A minibinder against an Asp23/Gls24 family protein

The surface this binder covers is mostly helical, a patch of aliphatic and methionine side chains with charged residues and short stretches of loop alongside. It belongs to an Asp23/Gls24 family envelope stress response protein from Bacillota. Every structure and binding effect described here is predicted by computation, and none is measured.

Target sequence: MEKALQFRSADVGTVHISDDVVGTIAGLAASEVAGVAGMSGVSLVEMLGKRNLSKGVKVTVGEKEAAVDLYVVLEYGFKIPEVALKVQENVRSAIETMTGLQVVEVNVYVQSVSVHEPKEEETRLR

Starting binder, 90 residues: SELAELIEELVELMKELFDASEDEREAVIEEIIEVLDRIAEAENEEGRRKAKYAFRFFRTLFDNILEELGLEESEPAKRFKEFFERVESQ

This is the structural model for those sequences.
Amino acid sequence: MEKALQFRSADVGTVHISDDVVGTIAGLAASEVAGVAGMSGVSLVEMLGKRNLSKGVKVTVGEKEAAVDLYVVLEYGFKIPEVALKVQENVRSAIETMTGLQVVEVNVYVQSVSVHEPKEEETRLR
Amino acid sequence: SELAELIEELVELMKELFDASEDEREAVIEEIIEVLDRIAEAENEEGRRKAKYAFRFFRTLFDNILEELGLEESEPAKRFKEFFERVESQ
């Protein structure tokens, strides 16, 4: 009985894409967008590490579909709606390209806006 | 897909790197490079395009991990830099 299940597991055992993989892709893609200072409460490294992947990204991965919630910190001086749209588009594209899953929604929750100090004023605008 | 499976393995190895002792880190990094080599071995144009997409994302992540672990100037860091430079030249 269990040997037969093992054979069927080998034949029927499909590789399901884990939430961790989709979440990592989503976090990287969001962090790429100009105006995104980071993921709320976690660094990119922490998203991969054992600590708190779920704090910055929540994913639901089905057989052919994925849904993503992103909790981001944005940089001051960017238009929030414009950044959020670019995040949605970049995250969708990255997940669909790398995994083949259909992204049914990408929700962007702006947790805060980081105030960017004008440190570059000491170097002068060139 | 084969790329998705390799990416999943890569993510698991990166998580192992954080749990690895100093004695274990080099071996985990070797496994990571082996998975990256398999991703780079895509045989058709679509596979190569997807691999290029993946490398763009993971290069930044590896740099951040090495910085967090204090390994930026280590032999493993040189190997990662050499790998990504080689892939970009293709």

The binder presents its first and third helices to the target. Each variant is built from, and compared with, the best design so far, called the template. Mutations always refer to the binder.

With p.Ala4Gly/p.Phe57Arg, predicted affinity decreases sharply. In the template, Ala4 touches target Ile17, and Phe57 in helix 3 lies among target Leu28, Ala29, Glu32, Ala94 and Met98. The variant cannot be placed reliably. A charge in that largely nonpolar site is probably costly, though glycine may also loosen helix 1.

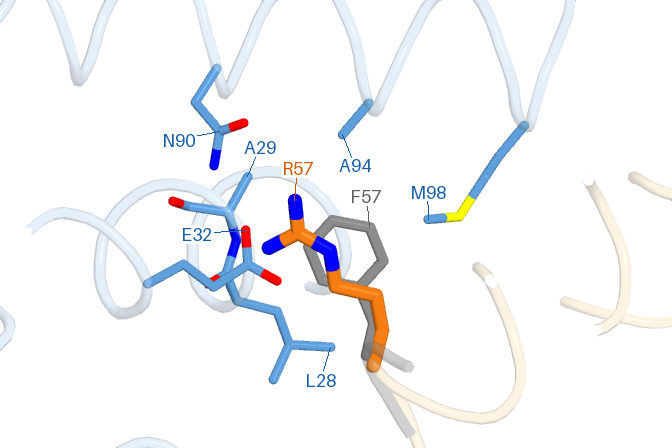
p.Phe57Arg overlaid on the template's pose, old side chain gray and new orange, with target residues including Leu28, Glu32 and Met98 in blue. In every panel, a dashed line is a polar contact in that particular model; only those that persist from model to model count as bonds in the text.

The variant p.Arg56Ser/p.Phe57Trp is expected to be a much weaker binder, and its position on the target is uncertain. Serine cannot reproduce the salt bridge from Arg56 to target Glu32, and tryptophan may be too bulky for the phenylalanine's site. Either could be responsible.

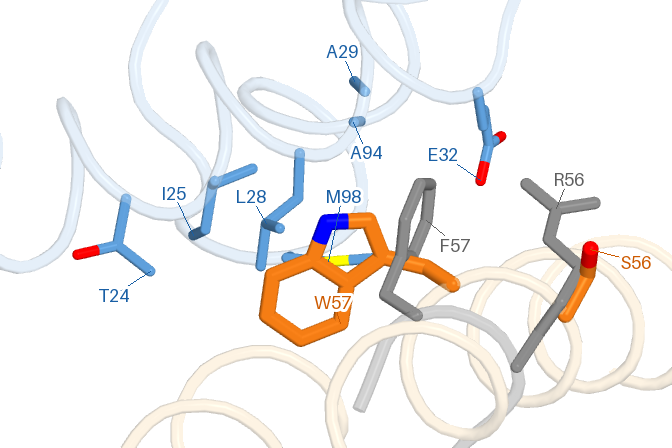
p.Arg56Ser/p.Phe57Trp near target Leu28, Glu32, Ala94 and Met98.

For p.Thr60Arg, predicted affinity is essentially unchanged, so the template stays. Thr60 in helix 3 has no persistent partner, whereas arginine reaches target Glu32. That added contact brings no evident benefit.

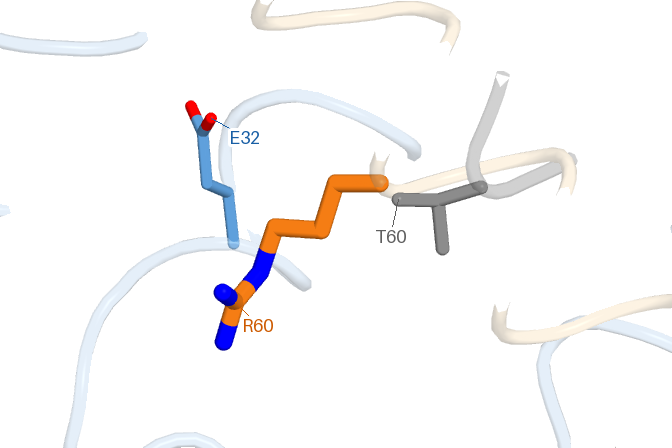
p.Thr60Arg beside target Glu32.

The predicted effect of p.Leu3Asn/p.Ala4Arg is negative. At the start of helix 1, Leu3 only grazes target Met98 and Ala4 meets target Ile17. No dependable pose emerges for the variant, but two polar side chains plausibly suit these nonpolar neighbours less well.

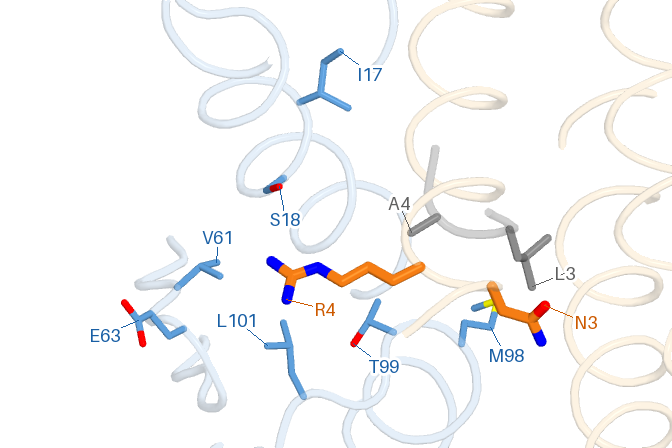
p.Leu3Asn/p.Ala4Arg near target Ile17, Met98 and Thr99.

Next, p.Ile7Asn/p.Glu68Arg is far inferior by the score. The template rests Ile7 against target Met98 and Glu68 against target Val45, while the variant's placement is unresolved. Losing a hydrophobic partner for the methionine is a likely cost, inseparable here from the charge reversal in helix 3.

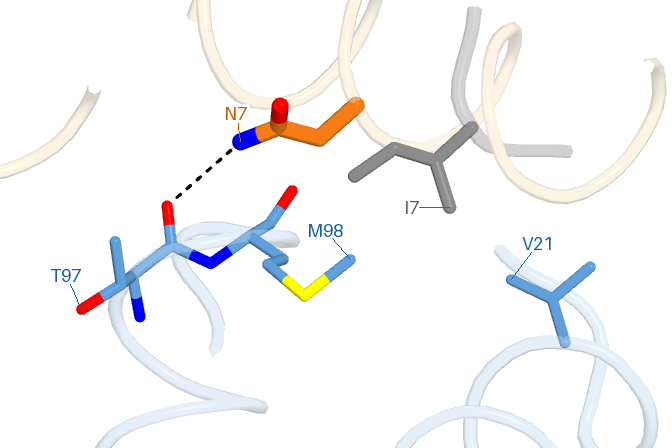
p.Ile7Asn with target Val21, Thr97 and Met98.

With p.Ala4Pro/p.Val11Ile, predicted affinity increases. Pro4 keeps alanine's contact with target Ile17 and adds target Thr99. Where Val11 reaches only target Val21, isoleucine also reaches target Thr24 and Ile25. Elsewhere, binder Lys15 and Ile65 pick up target Leu48, and binder Phe57 meets target Ile25. Slightly larger nonpolar residues seem to fill the interface better, although neither can take the credit alone. This becomes the template.

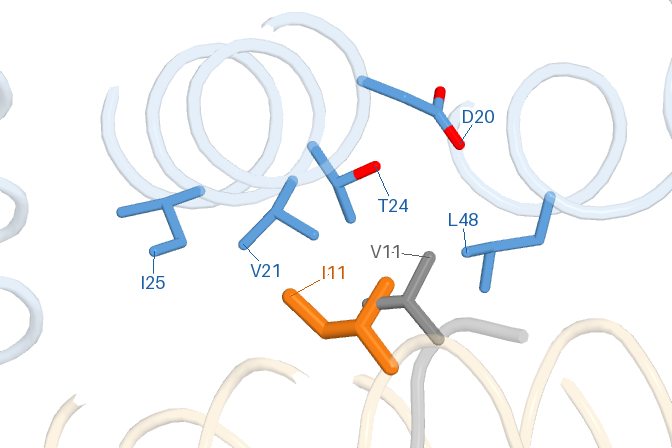
p.Val11Ile among target Val21, Thr24 and Ile25.

The pair p.Pro4Met/p.Phe58Met has a strongly negative predicted effect. Met4 retains proline's partners and adds target Val21, while position 58 loses only a marginal touch on target Met98. These contacts do not explain so large a drop; perhaps Phe58 supports the binder's own fold.

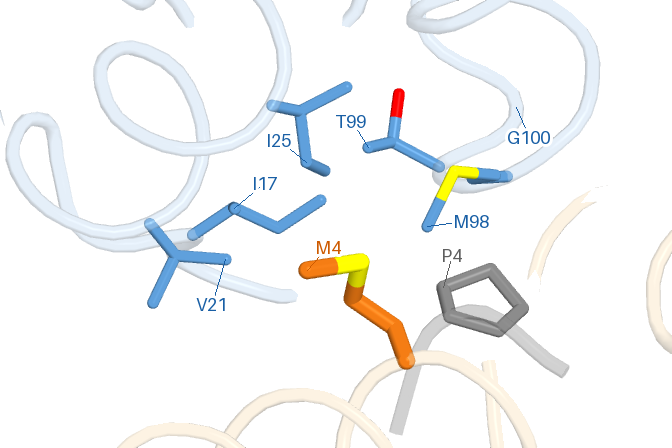
p.Pro4Met near target Ile17, Val21 and Thr99.

The single mutation p.Leu61Phe is expected to give a stronger binder. Leu61 in helix 3 contacts target Leu28 and Leu48; the phenylalanine lies against target Leu28, Glu32 and Leu44, and binder Phe58 now settles onto target Met98. The broader ring probably covers this leucine-rich patch more fully. The mutation is carried forward.

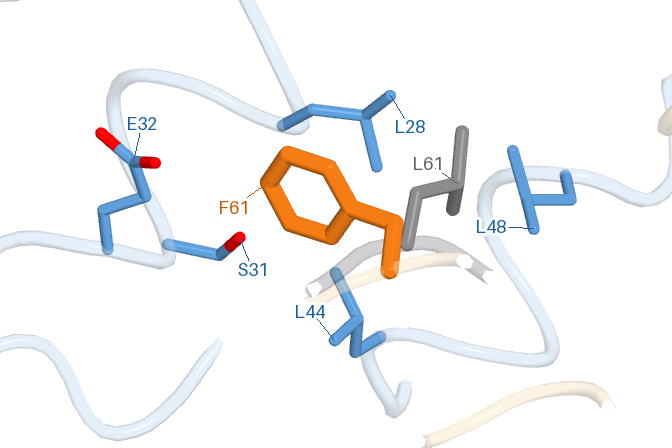
p.Leu61Phe with target Leu28, Glu32, Leu44 and Leu48.

For p.Tyr53Leu/p.Thr60Arg, predicted affinity decreases greatly. Tyr53 in helix 3 spans target Ser93, Ala94, Thr97 and Met98, hydrogen bonding to the backbone of that alanine. Leucine retains only target Thr97, and binder Ala54 parts from target Met98. Arg60 makes a salt bridge with target Glu32, apparently too little to compensate.

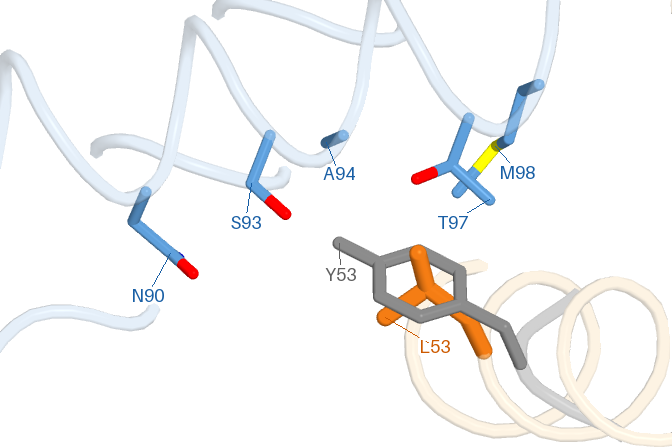
p.Tyr53Leu with target Ser93, Ala94, Thr97 and Met98.

By the score, p.Ile7Val/p.Ile11Met is far inferior. Both helix 1 positions keep their target partners, Met98 for residue 7 and Val21, Thr24 and Ile25 for residue 11, while binder Phe18 trades target Val45 for Arg51. The contacts say little about why, though a shorter valine and a more flexible methionine might fit less snugly.

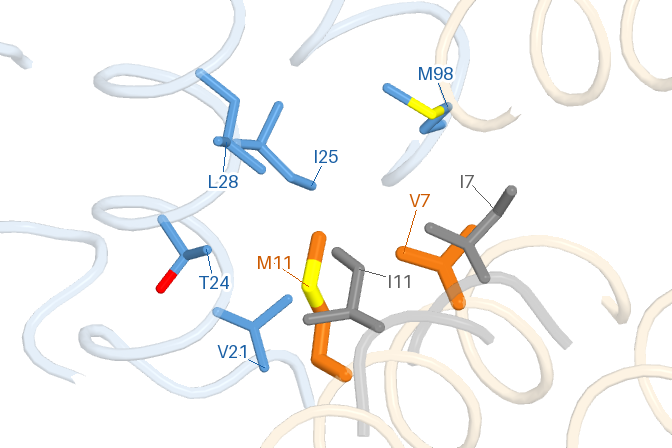
p.Ile7Val/p.Ile11Met near target Val21, Thr24, Ile25 and Met98.

The predicted effect of p.Lys50His/p.Arg56Val is large and negative. Histidine preserves the contact of binder Lys50 with target Thr97, but valine loses the salt bridge to target Glu32 and finds no replacement. A new bridge between binder Asp19 and target Arg51 does not rescue the variant. The lost charge pair may matter, as may valine's low helix propensity.

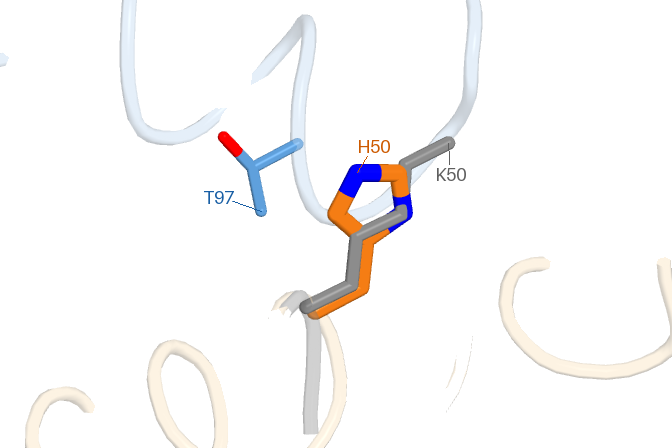
Binder p.Lys50His beside target Thr97.

On its own, p.Tyr53Leu is expected to make a much weaker binder. Leucine again holds only target Thr97, without the backbone hydrogen bond, and binder Phe57 loses target Leu28 while gaining target Asn90. This isolates the tyrosine as important, probably for both the reach of its ring and its hydroxyl.

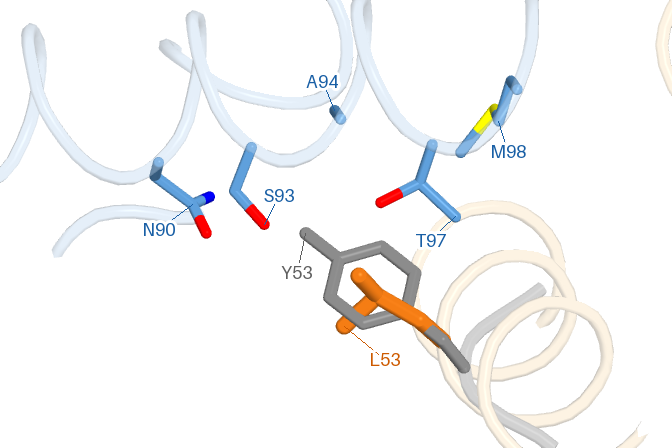
p.Tyr53Leu near target Asn90, Ala94, Thr97 and Met98.

With p.Lys15Ala/p.Tyr53His, predicted affinity decreases. Alanine keeps target Leu48 but gives up lysine's salt bridge to target Asp20 and hydrogen bond to target Thr24. His53 touches target Ser93 and hydrogen bonds to target Thr97, losing target Ala94 and Met98. The penalty is smaller than with leucine, suggesting that a polar ring partly substitutes for tyrosine.

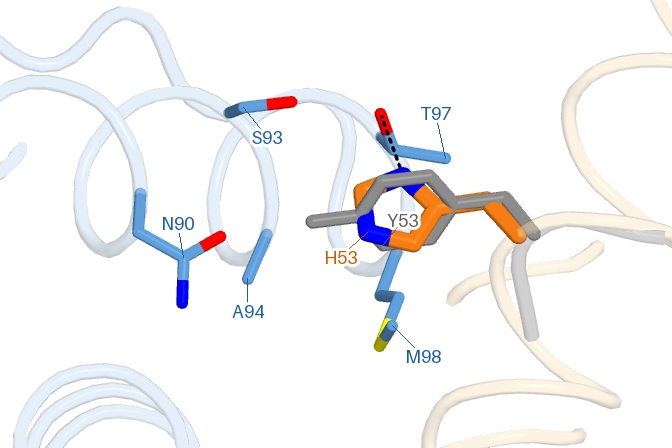
p.Tyr53His with target Ser93, Ala94, Thr97 and Met98.

The variant p.Glu8Gln/p.Phe57Leu is inferior by the score. Gln8 stays against target Val21 and adds a hydrogen bond to the backbone of target Ser18. Leu57 keeps most of phenylalanine's neighbours but misses target Ala94, and binder Ile65 loses target Leu48. Leucine may underfill the site, although its effect is not isolated.

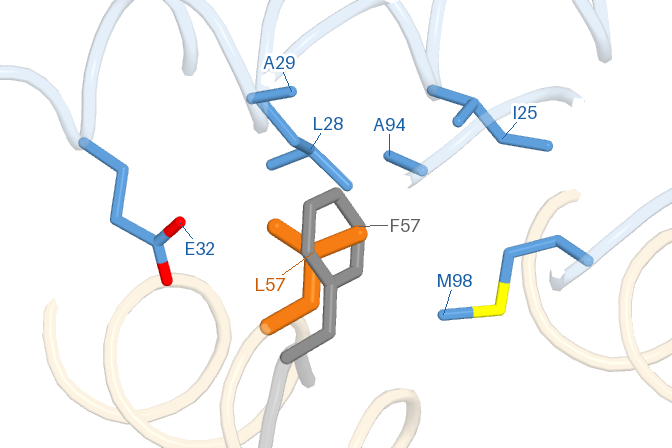
p.Phe57Leu among target Leu28, Ala29, Ala94 and Met98.

For p.Lys50Leu/p.Phe57Tyr, the predicted effect is strongly negative. Binder Lys50 normally leans on target Thr97, and Phe57 occupies the site between target Leu28 and Met98. The variant yields no trustworthy pose, so the cause is conjecture: tyrosine might bury a hydroxyl without a partner, and the lysine may be missed too.

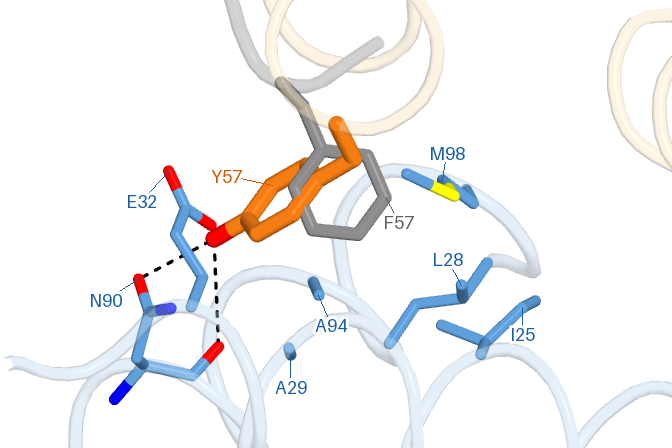
p.Phe57Tyr near target Leu28, Ala29, Ala94 and Met98.

With p.Glu8Asn/p.Lys15Trp, predicted affinity increases. Trp15 gives up lysine's salt bridge but spreads across target Asp20, Val21 and the loop of Gly49, Lys50 and Arg51, hydrogen bonding to the backbone of target Lys50. Binder Phe18 also gains target Gly49. Whereas Glu8 rests on target Val21, Asn8 merely brushes it and target residues 15 to 18 from His16 onward. The indole's broad contact is the more obvious explanation, but removing a negative charge near target Asp20 could also help. Both mutations enter the template.

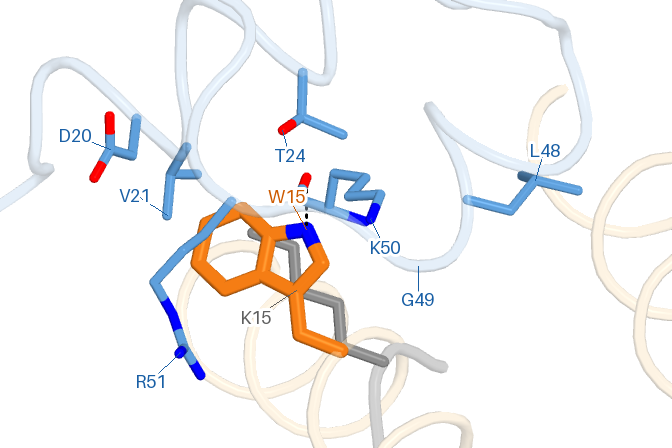
p.Lys15Trp with target Asp20, Val21, Gly49, Lys50 and Arg51.

The mutation p.Glu12Asp is expected to produce a far weaker binder. Neither side chain holds a lasting contact with the target, yet binder Trp15 leaves target Asp20 and Val21 for Leu48, which binder Met14 no longer reaches. The effect looks indirect: aspartate is a poorer helix former and may disturb how helix 1 presents its side chains.

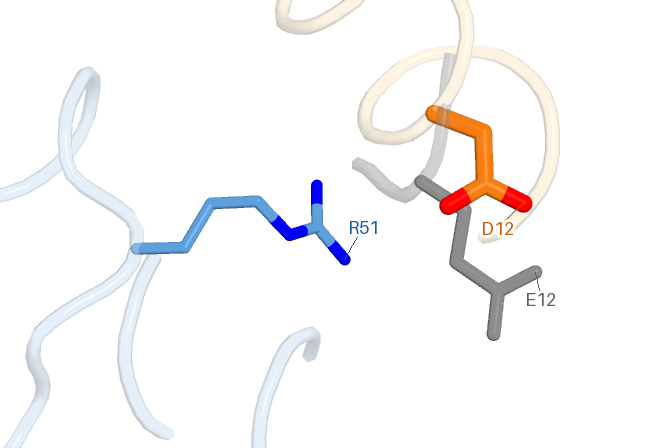
p.Glu12Asp with target Arg51.

By the score, p.Phe18Tyr/p.Asn64Ile is greatly inferior. Phe18 contacts target Val45, Leu48 and Gly49, of which tyrosine keeps only the valine, and binder Trp15 loses both its backbone hydrogen bond and target Val21. Ile64 firms up asparagine's glancing contact with target Leu44. The added hydroxyl may displace helix 1 from the loop, though either mutation could contribute.

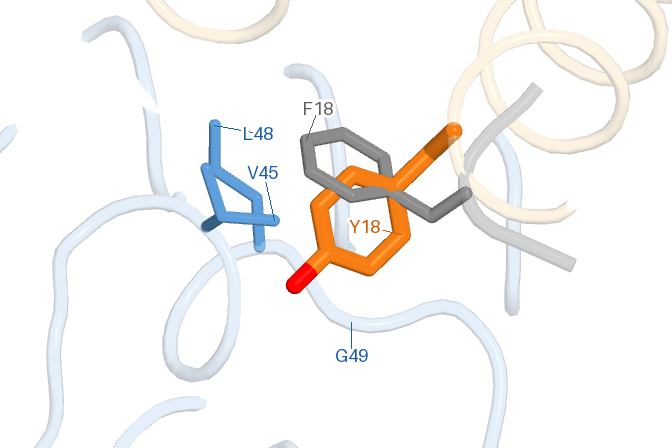
p.Phe18Tyr beside target Val45, Leu48 and Gly49.

The best design overall is p.Ala4Pro/p.Glu8Asn/p.Val11Ile/p.Lys15Trp/p.Leu61Phe. It is far superior to the start by the score, and its interface is modelled with confidence.

Its sequence: SELPELINELIELMWELFDASEDEREAVIEEIIEVLDRIAEAENEEGRRKAKYAFRFFRTFFDNILEELGLEESEPAKRFKEFFERVESQ

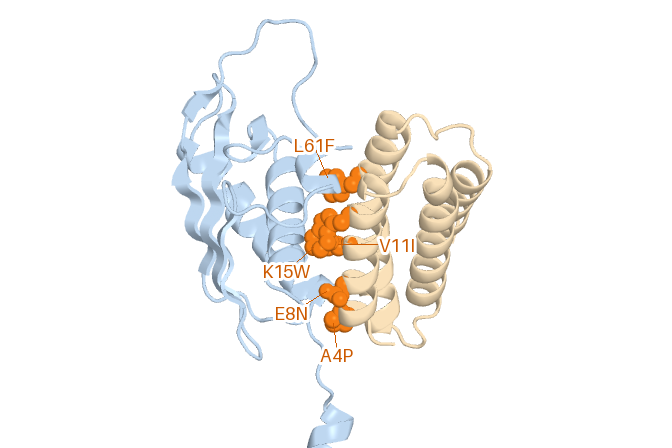
The whole final complex, target pale blue and binder pale orange, with side chains that differ from the start as orange spheres.

The predictions favor a binder that lays closely fitted nonpolar and aromatic side chains along two helices. On helix 1, that means Pro4 by target Ile17 and Thr99, Ile7 on target Met98, and Ile11 against target Val21, Thr24 and Ile25, with Trp15 and Phe18 covering the region around target Gly49. On helix 3, it means Tyr53 with its hydrogen bond to the backbone of target Ala94, Phe57 between target Leu28 and Met98, and Phe61 over the target's leucine patch. Single mutations support Tyr53 and Phe61 directly; the other preferences are inferred from paired changes.

The same predictions argue against shrinking binder residue 53, replacing Phe57 with anything charged, larger or smaller, adding a hydroxyl at 18 or 57, or making 7 polar. Arg56 is best retained, since both variants lacking it fare poorly, while an extra arginine at 60 offers no computed gain. Even Glu12, with no steady partner on the target, is strongly favored over aspartate, so positions outside the contact surface deserve care as well.